# Reading a minibinder interface on an HNH endonuclease

One arginine stood out at this site, projecting from a target loop toward several acidic side chains of the starting binder. The target was an HNH endonuclease from Streptomyces, possibly a single domain of it, and the binder was an 88-residue minibinder. Every structure and binding effect described here is a computational prediction, not a measurement.

Target sequence: MTAPETAEYPAGIRAAATRLGLTPAAYMTKKDAGLKWCRACKEWRPLAEYKPSTSTDDGVRPLCTRHYKPRQATPITHGLNGYQRGCRCSECRAAHAREQVRIRAERRADPARADRAGHGKRATYNNYGCRCPECKAVHSQHMRAYRLRNQRGLAT

Starting binder: NDYADNLESALDYLAKNSDDEEIRALAKEMKAALAEYRKEKAKGKVSESDLAEYIKGRVEDGDDVDIIMDDDEITLKYDGDTYTGPIQ

Predicted complex (target, then binder):
């Protein structure tokens, strides 16, 4: 048997192992054995002890059947919170659009937010409205690259 | 662009403005995970492409949360529901 290779586990696996005080290999051994950590039990439990879910990567609910309670749905109030909860009716979309205008205006009116976000970034140019030389330069570079892609697309 | 700043901004919004106590708590936990991500990135141990995966690993319910990053908003899929917060 050759010496163990230095295995580079995915960043998510390394983060999860760290959270649970395990090496990545020990964490993966549990997952490969069909176990899922239940934070309420503070135990590794077989996947069979979790109810199915179509919305999670591993196909099961987040807590085992001993501790899982269905979330009590708060009635959806149309408006900003309705949008947050996934409603896309015209009232909810309009409330969201107004909030977006307000947030962008707040960012643009406060140069300290651009300073904290860091200059020379596309995000600072776009989301904070910064037009300093560094931010303008990255925007110009982006626009040159965009134009070149369009020229190539037209040429083919 | 700067995905970590965008994510933090939307998590701040959800932590303050969601009417769901569990989502406010999740957003706060994700902000703490984001702080750890920045430390690891400064050490060169993770990259920006690892951001969402790393956050999911550091969060207690991480196997059950998904993060969707759009231009002006972040959507969390959690326990079968969605929750959208604007990037501030």
């Amino acid at each position: 048997m050759t010496a163990p290779e230095t295995a580079e586990y995915p960043a998510g696996i390394r983060a999860a192992a760290t959270r649970l005080g395990l090496t990545p290999a020990a964490y993966m051994t549990k997952k490969d054995a069909g176990l899922k950590w239940c934070r309420a039990c503070k135990e590794w439990r077989p996947l069979a002890e979790y109810k199915p879910s179509t919305s999670t990567d591993d196909g099961v609910r987040p807590l085992c059947t001993r501790h899982y309670k269905p979330r009590q749905a708060t009635p959806i109030t149309h408006g900003l919170n309705g949008y947050q909860r996934g409603c896309r009716c015209s009232e909810c979309r309009a409330a969201h659009a107004r909030e977006q205008v307000r947030i962008r205006a707040e960012r643009r009116a406060d140069p300290a937010r651009a300073d904290r976000a860091g200059h020379g970034k596309r995000a600072t140019y776009n989301n904070y409205g910064c037009r300093c030389p560094e931010c303008k330069a990255v925007h110009s570079q982006h626009m040159r690259a965009y134009r070149l892609r369009n020229q190539r697309g037209l040429a083919t | 662009n700067d995905y970590a700043d965008n994510l933090e901004s939307a998590l701040d919004y959800l932590a303050k403005n969601s009417d769901d106590e569990e989502i406010r708590a999740l957003a706060k936990e994700m902000k703490a995970a984001l702080a750890e991500y920045r430390k690891e990135k400064a050490k060169g141990k993770v990259s920006e492409s690892d951001l969402a995966e790393y956050i999911k690993g550091r969060v207690e319910d991480g196997d059950d949360v998904d993060i969707i990053m759009d231009d002006d908003e972040i959507t969390l899929k959690y326990d079968g529901d969605t929750y959208t917060g604007p990037i501030q």

That arginine was R71, one of many along the site. Each candidate was made from the baseline, the best design up to that point, and compared with it.

## 1. D81N/Q88K

The predicted affinity of D81N/Q88K came out behind the baseline. On binder strand 3, D81 had formed a salt bridge with target R71, which neutral N81 only grazed. At the binder's C-terminus, K88 lost the backbone hydrogen bond that Q88 had made to target R107. Lysine may be unwelcome beside an arginine, but the two mutations could not be judged separately.

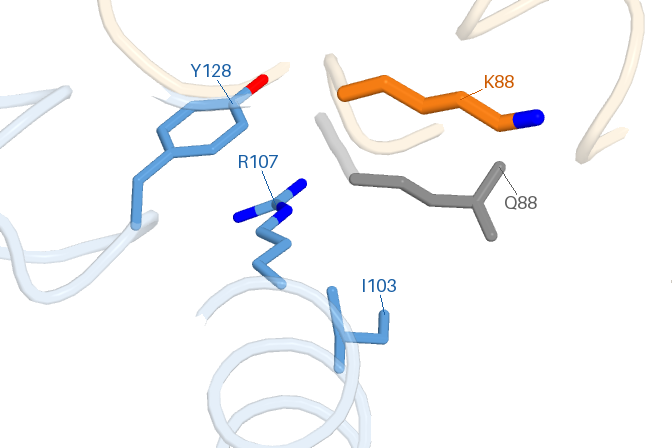
Q88K near target I103, R107 and Y128, with the old side chain gray, the new one orange and target residues blue. Only one of the repeated predictions is pictured each time, with dashes for its possible hydrogen bonds; the text goes by what most predictions agree on, which may be fewer bonds.

## 2. E22Y

In the model, E22Y seemed binding-neutral. E22, in binder helix 2, had paired with target R71, whereas tyrosine only brushed R39 and R71. That salt bridge was apparently dispensable, perhaps because other binder acids also served R71.

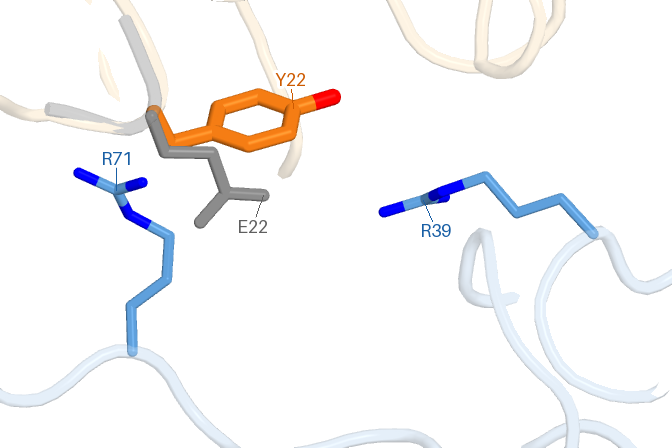
E22Y with target R39 and R71.

## 3. D64E

Built from the baseline, D64E was predicted to be the stronger binder. In its binder loop, D64 had paired with target K36 but lay close to the like charge of target D58. E64 still rested against target T56 and P62, while switching its salt bridge to R61 and avoiding D58. The extra methylene probably carried the carboxylate into a better electrostatic setting. Binder E60 also gained a salt bridge with target R39. This candidate became the baseline.

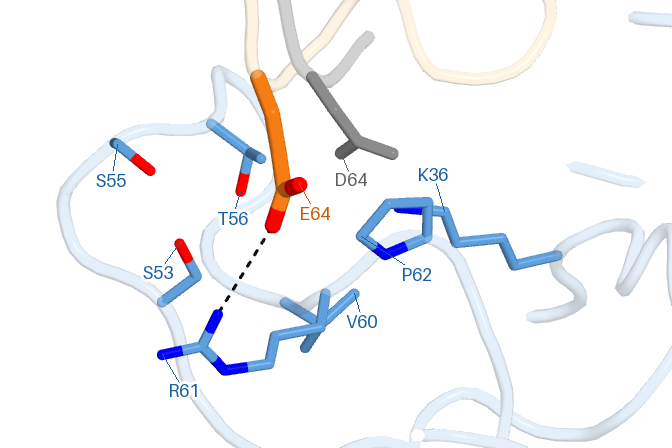
D64E among target K36, S55, T56, R61 and P62.

## 4. R58E

The model suggested that R58E hindered recognition of the target. R58, in binder helix 3, had lain against target A15. Glutamate gave up that contact and showed a backbone hydrogen bond to target R19. Arginine's long aliphatic stem may have covered the small alanine better, so an added acid was no automatic gain on this basic surface.

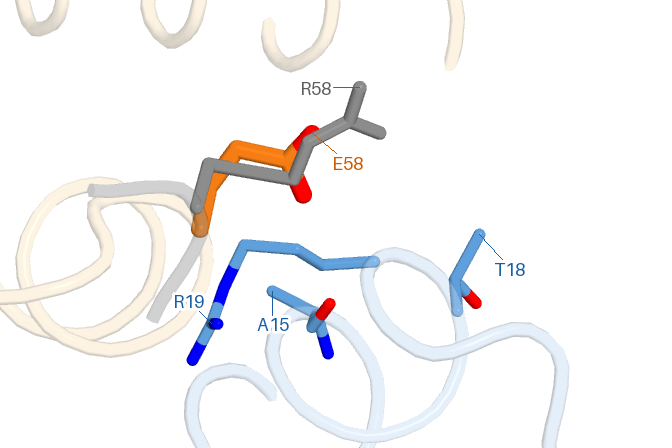
R58E with target A15, T18 and R19.

## 5. L26V/G85Y

With L26V/G85Y, predicted affinity fell. Binder position 26, in helix 2, had no lasting target contact as either residue. On strand 3, Y85 reached target Q84, E99 and I103, which glycine had not, and hydrogen-bonded to E99. Binder Y13 meanwhile lost its own hold on E99. The tyrosines may have competed, or valine, a poorer helix former, may have unsettled the fold.

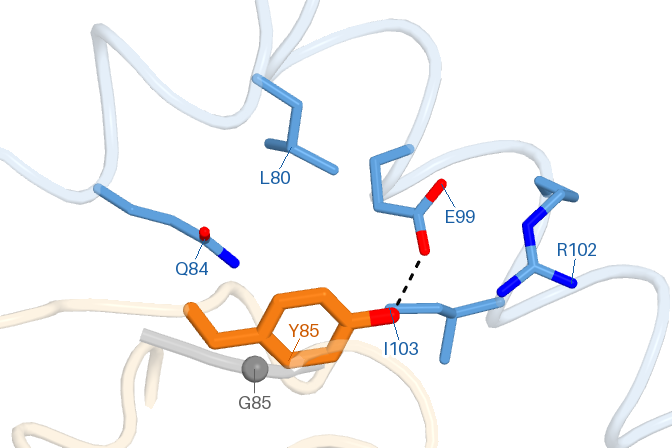
G85Y with target Q84, E99 and I103.

## 6. N1D/K56D

The prediction for N1D/K56D was reduced binding. The binder's N-terminal residue went from a faint touch on target A117, G118 and K121 to no steady contact. In helix 3, K56 had lain loosely beside target D57, and D56 put a negative charge next to it. Repulsion was a plausible cause, although K56D was not tested alone.

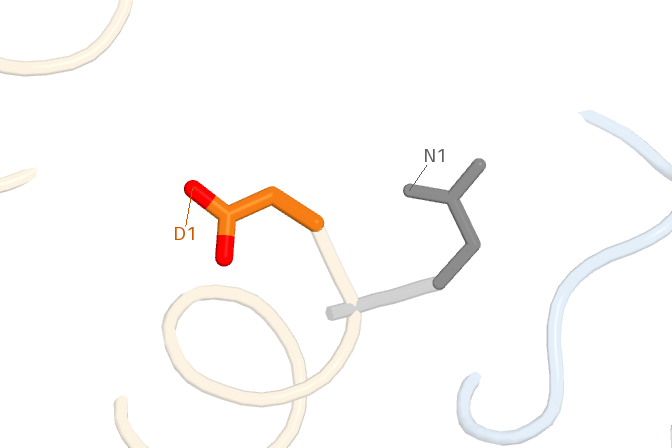
N1D, with the old binder laid onto the new pose and no target residue near enough to draw.

## 7. S9E/G85Y

Set against the baseline, S9E/G85Y came out ahead in predicted affinity. Neither original residue had held the target. E9, in binder helix 1, now leaned on target Y128 and hydrogen-bonded to it, as suits a carboxylate beside a phenol, while Y85 laid its ring against hydrophobic target I103. The binder repositioned, keeping the hydrogen bond from its Y13 to target E99 and gaining a backbone hydrogen bond from its T82 to target Q84.

G85Y had also appeared in the weaker candidate 5, so its partner mutation evidently mattered, but neither change was isolated. Both joined D64E in the baseline.

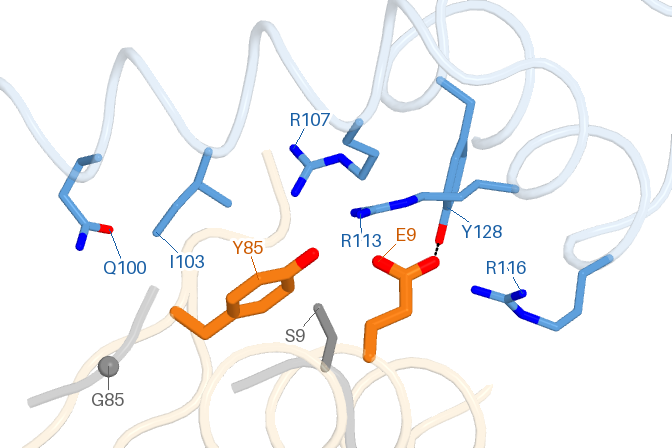
S9E/G85Y with target I103, R107 and Y128.

## 8. K45S/E53D

K45S/E53D appeared to leave modelled binding unchanged. Binder loop position 45 bonded to target R14 through its backbone, which serine could supply equally well. In helix 3, the shorter D53 lost E53's snug fit against target A11 and G12 but still hydrogen-bonded to the G12 backbone. Keeping these hydrogen bonds may have been enough.

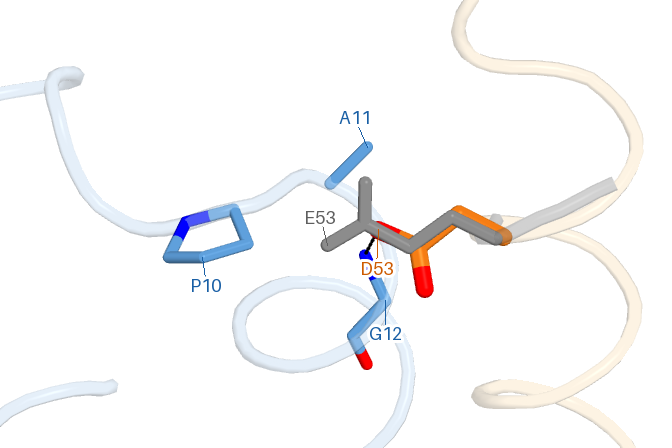
E53D with target P10, A11 and G12.

## 9. D50F/K56H

The D50F/K56H variant was computed to be a far weaker binder than the baseline. Both mutations lay in binder helix 3. D50 had rested on target A11 and K56 had skimmed target D57, but neither replacement found a steady partner. The binder moved, breaking the bonds from its K45 to target R14 and from its E53 to target G12. A bulky ring may have fitted poorly against A11, though the histidine could also have contributed.

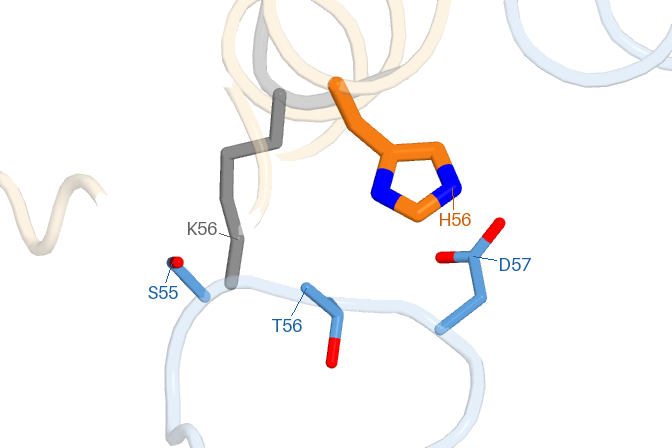
K56H with target S55, T56 and D57.

## 10. E64V/Y85M

The model suggested that E64V/Y85M had little effect on recognition. Binder V64 retained contact with target P62 but lost glutamate's links to S55, T56 and R61. M85 left target I103 and only grazed H96. New salt bridges, from binder D2 to target K121 and binder E9 to target R107, may have offset these losses.

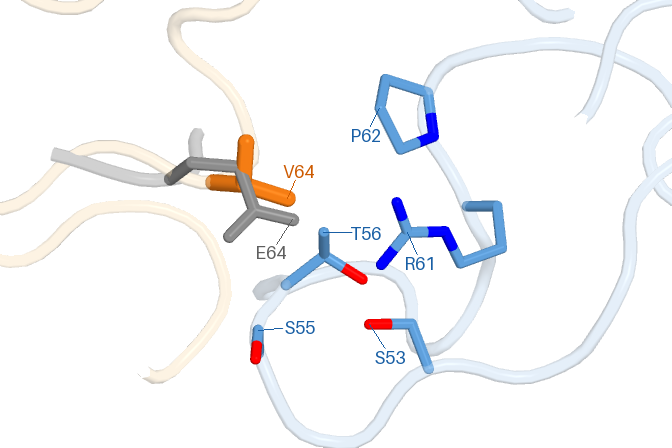
E64V with target S55, T56, R61 and P62.

## 11. Y85M

With Y85M alone, predicted affinity fell sharply. Methionine made no lasting contact where tyrosine had covered target I103. Neighbouring binder P86 lost I103 and R104, and binder T82 lost its backbone bond to target Q84. The rigid ring had probably helped seat strand 3 as a whole. The contacts did not explain why the same mutation was tolerated alongside E64V.

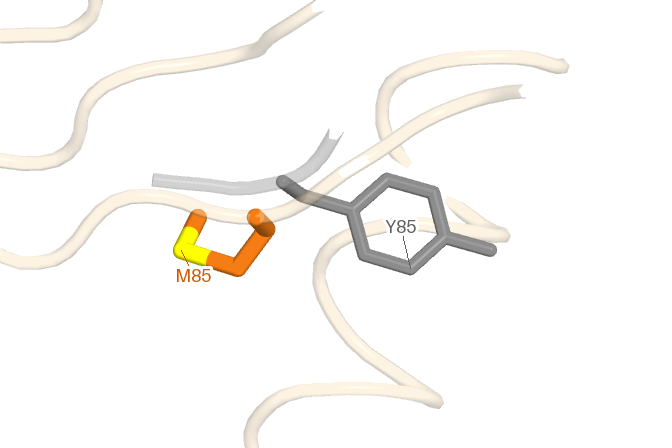
Y85M, with the old binder laid onto the new pose and no target residue within drawing range.

## 12. E9N/D81E

For E9N/D81E, the predicted call was greatly reduced binding. Binder N9 left target Y128 for I103 and R113. D81 had by now bridged both target R71 and R85, whereas E81 paired only with R85. The binder settled differently, and its Y13 lost target E99 and I103. Displacement of helix 1 was a likely cost, but neither mutation could take sole blame.

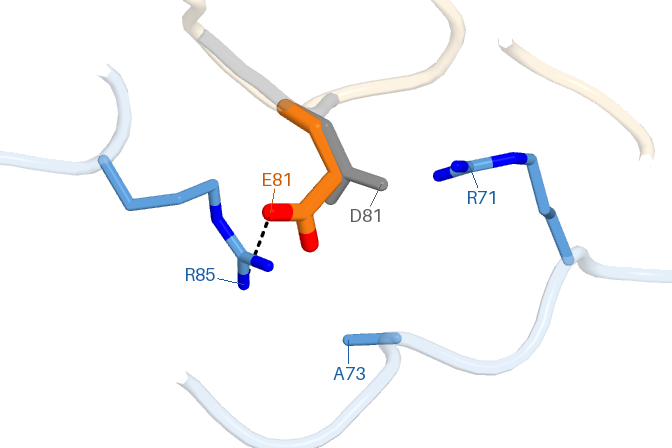
D81E with target R71, A73 and R85, the old binder laid onto the new pose.

## 13. E9P/Y85I

The computed affinity of E9P/Y85I trailed the baseline. Proline, which lacks a backbone NH and tends to distort helices, gave up the bond from binder position 9 to target Y128. I85 touched target Q84 in place of I103. The binder again shifted, and its Y13 left E99 and I103 for Q84. Both mutations removed contacts gained in candidate 7, and either could have mattered.

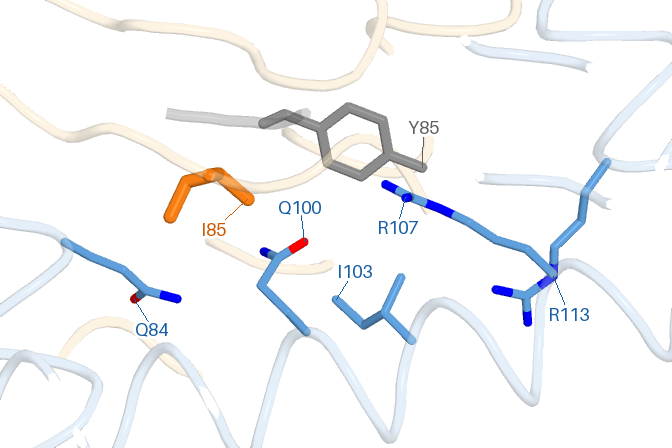
Y85I with target Q84, Q100 and I103.

## 14. D81H

By prediction, D81H seemed neither to help nor to hurt. Binder H81 lost the salt bridges to target R71 and R85 but still lay against R85, as a flat ring can against arginine. Negative charge was apparently optional here. In hindsight, this pointed toward the partner mutations in candidates 1 and 12, without proving them responsible.

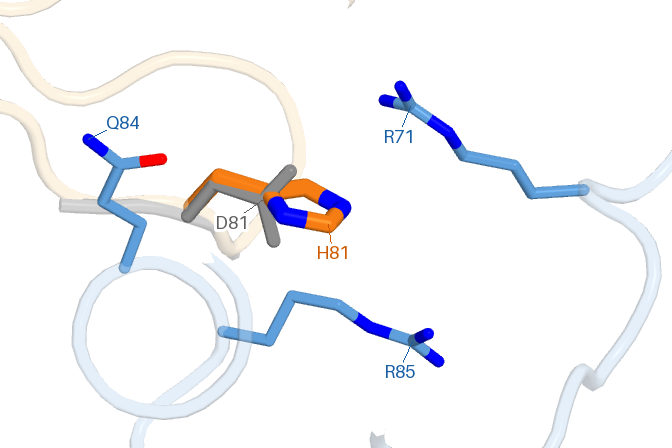
D81H with target R71, Q84 and R85.

## 15. P86K

Made from the baseline, P86K was predicted to bind much more weakly. On binder strand 3, P86 had nestled against target Q100, I103 and R104, with a backbone hydrogen bond to R107. K86 instead made backbone bonds to target H96 and Q100. As the binder moved, its E9 lost target Y128 and its Y13 lost the hydrogen bond to E99. A flexible cation was probably a poor substitute for a compact, rigid ring on this arginine-rich helix.

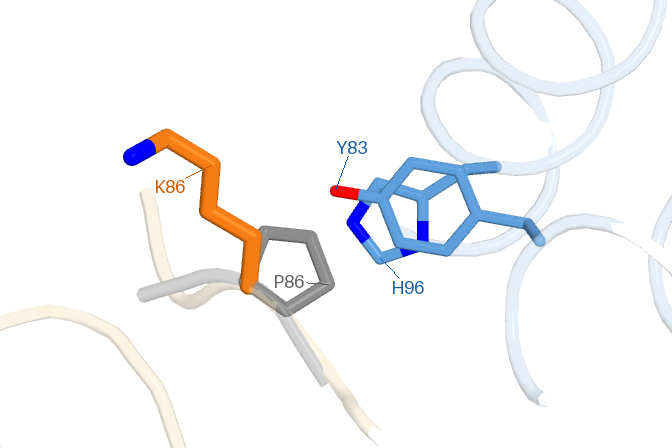
P86K with target Y83 and H96, the old binder laid onto the new pose.

## 16. Q88W

The model suggested that Q88W left recognition about the same. The binder's last residue now bonded through its backbone to target R104, and tryptophan preserved that bond while also touching target N126. The added surface brought no evident gain, so the side chain was not carried forward.

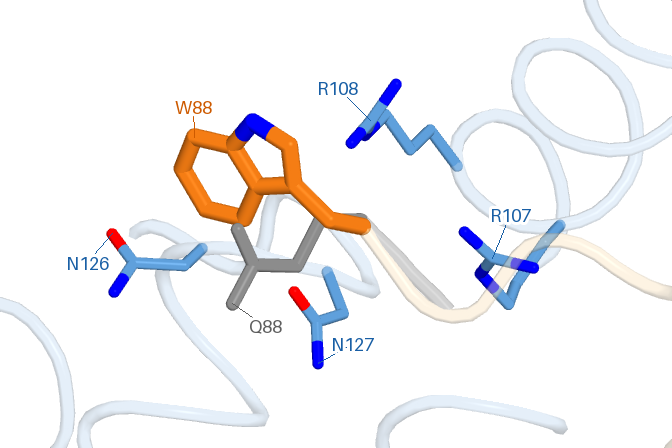
Q88W with target R107, R108, N126 and N127.

## The resulting design

The best design was candidate 7, carrying S9E/D64E/G85Y. It was predicted to bind far better than the starting design, and its interface was modelled with confidence.

Final binder: NDYADNLEEALDYLAKNSDDEEIRALAKEMKAALAEYRKEKAKGKVSESDLAEYIKGRVEDGDEVDIIMDDDEITLKYDGDTYTYPIQ

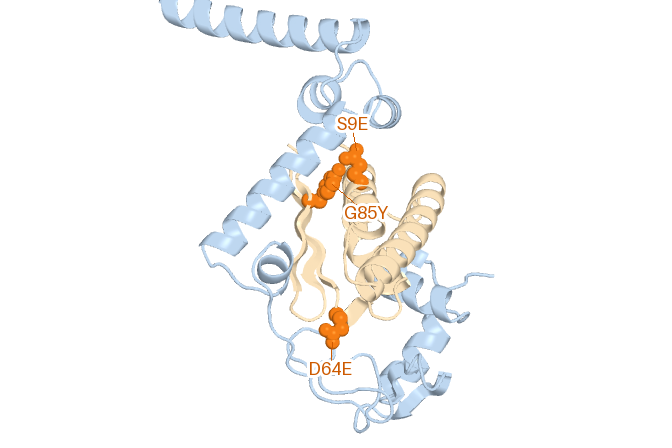
The final complex, with the target pale blue, the binder pale orange and side chains that differ from the start as orange spheres.

## What this target wanted

The predictions favored rings around target I103, supplied by binder Y13, Y85 and P86, with Y13 also bonded to target E99. Single mutations gave the clearest support to tyrosine at 85 and proline at 86. Glutamate at binder position 9, facing target Y128, was favored too, though only ever tested in double mutants.

Along the target's loops, the model preferred glutamate to aspartate at binder position 64, where it reached R61 and avoided D58, although valine was tolerated alongside Y85M. Binder acids at 60, 61 and 79 met target arginines, yet those at 22 and 81 could each be replaced. Against the target's first helix, the predictions favored keeping binder D50 by A11, R58 by A15 and the hydrogen bonds from positions 45 and 53.

The changes to avoid, by these predictions, were lysine at binder position 86, glutamate at 58 and methionine alone at 85. Double mutants also counselled caution about an acid at 56 facing target D57, a bulky ring at 50, and anything that drew binder Y13 away from target E99.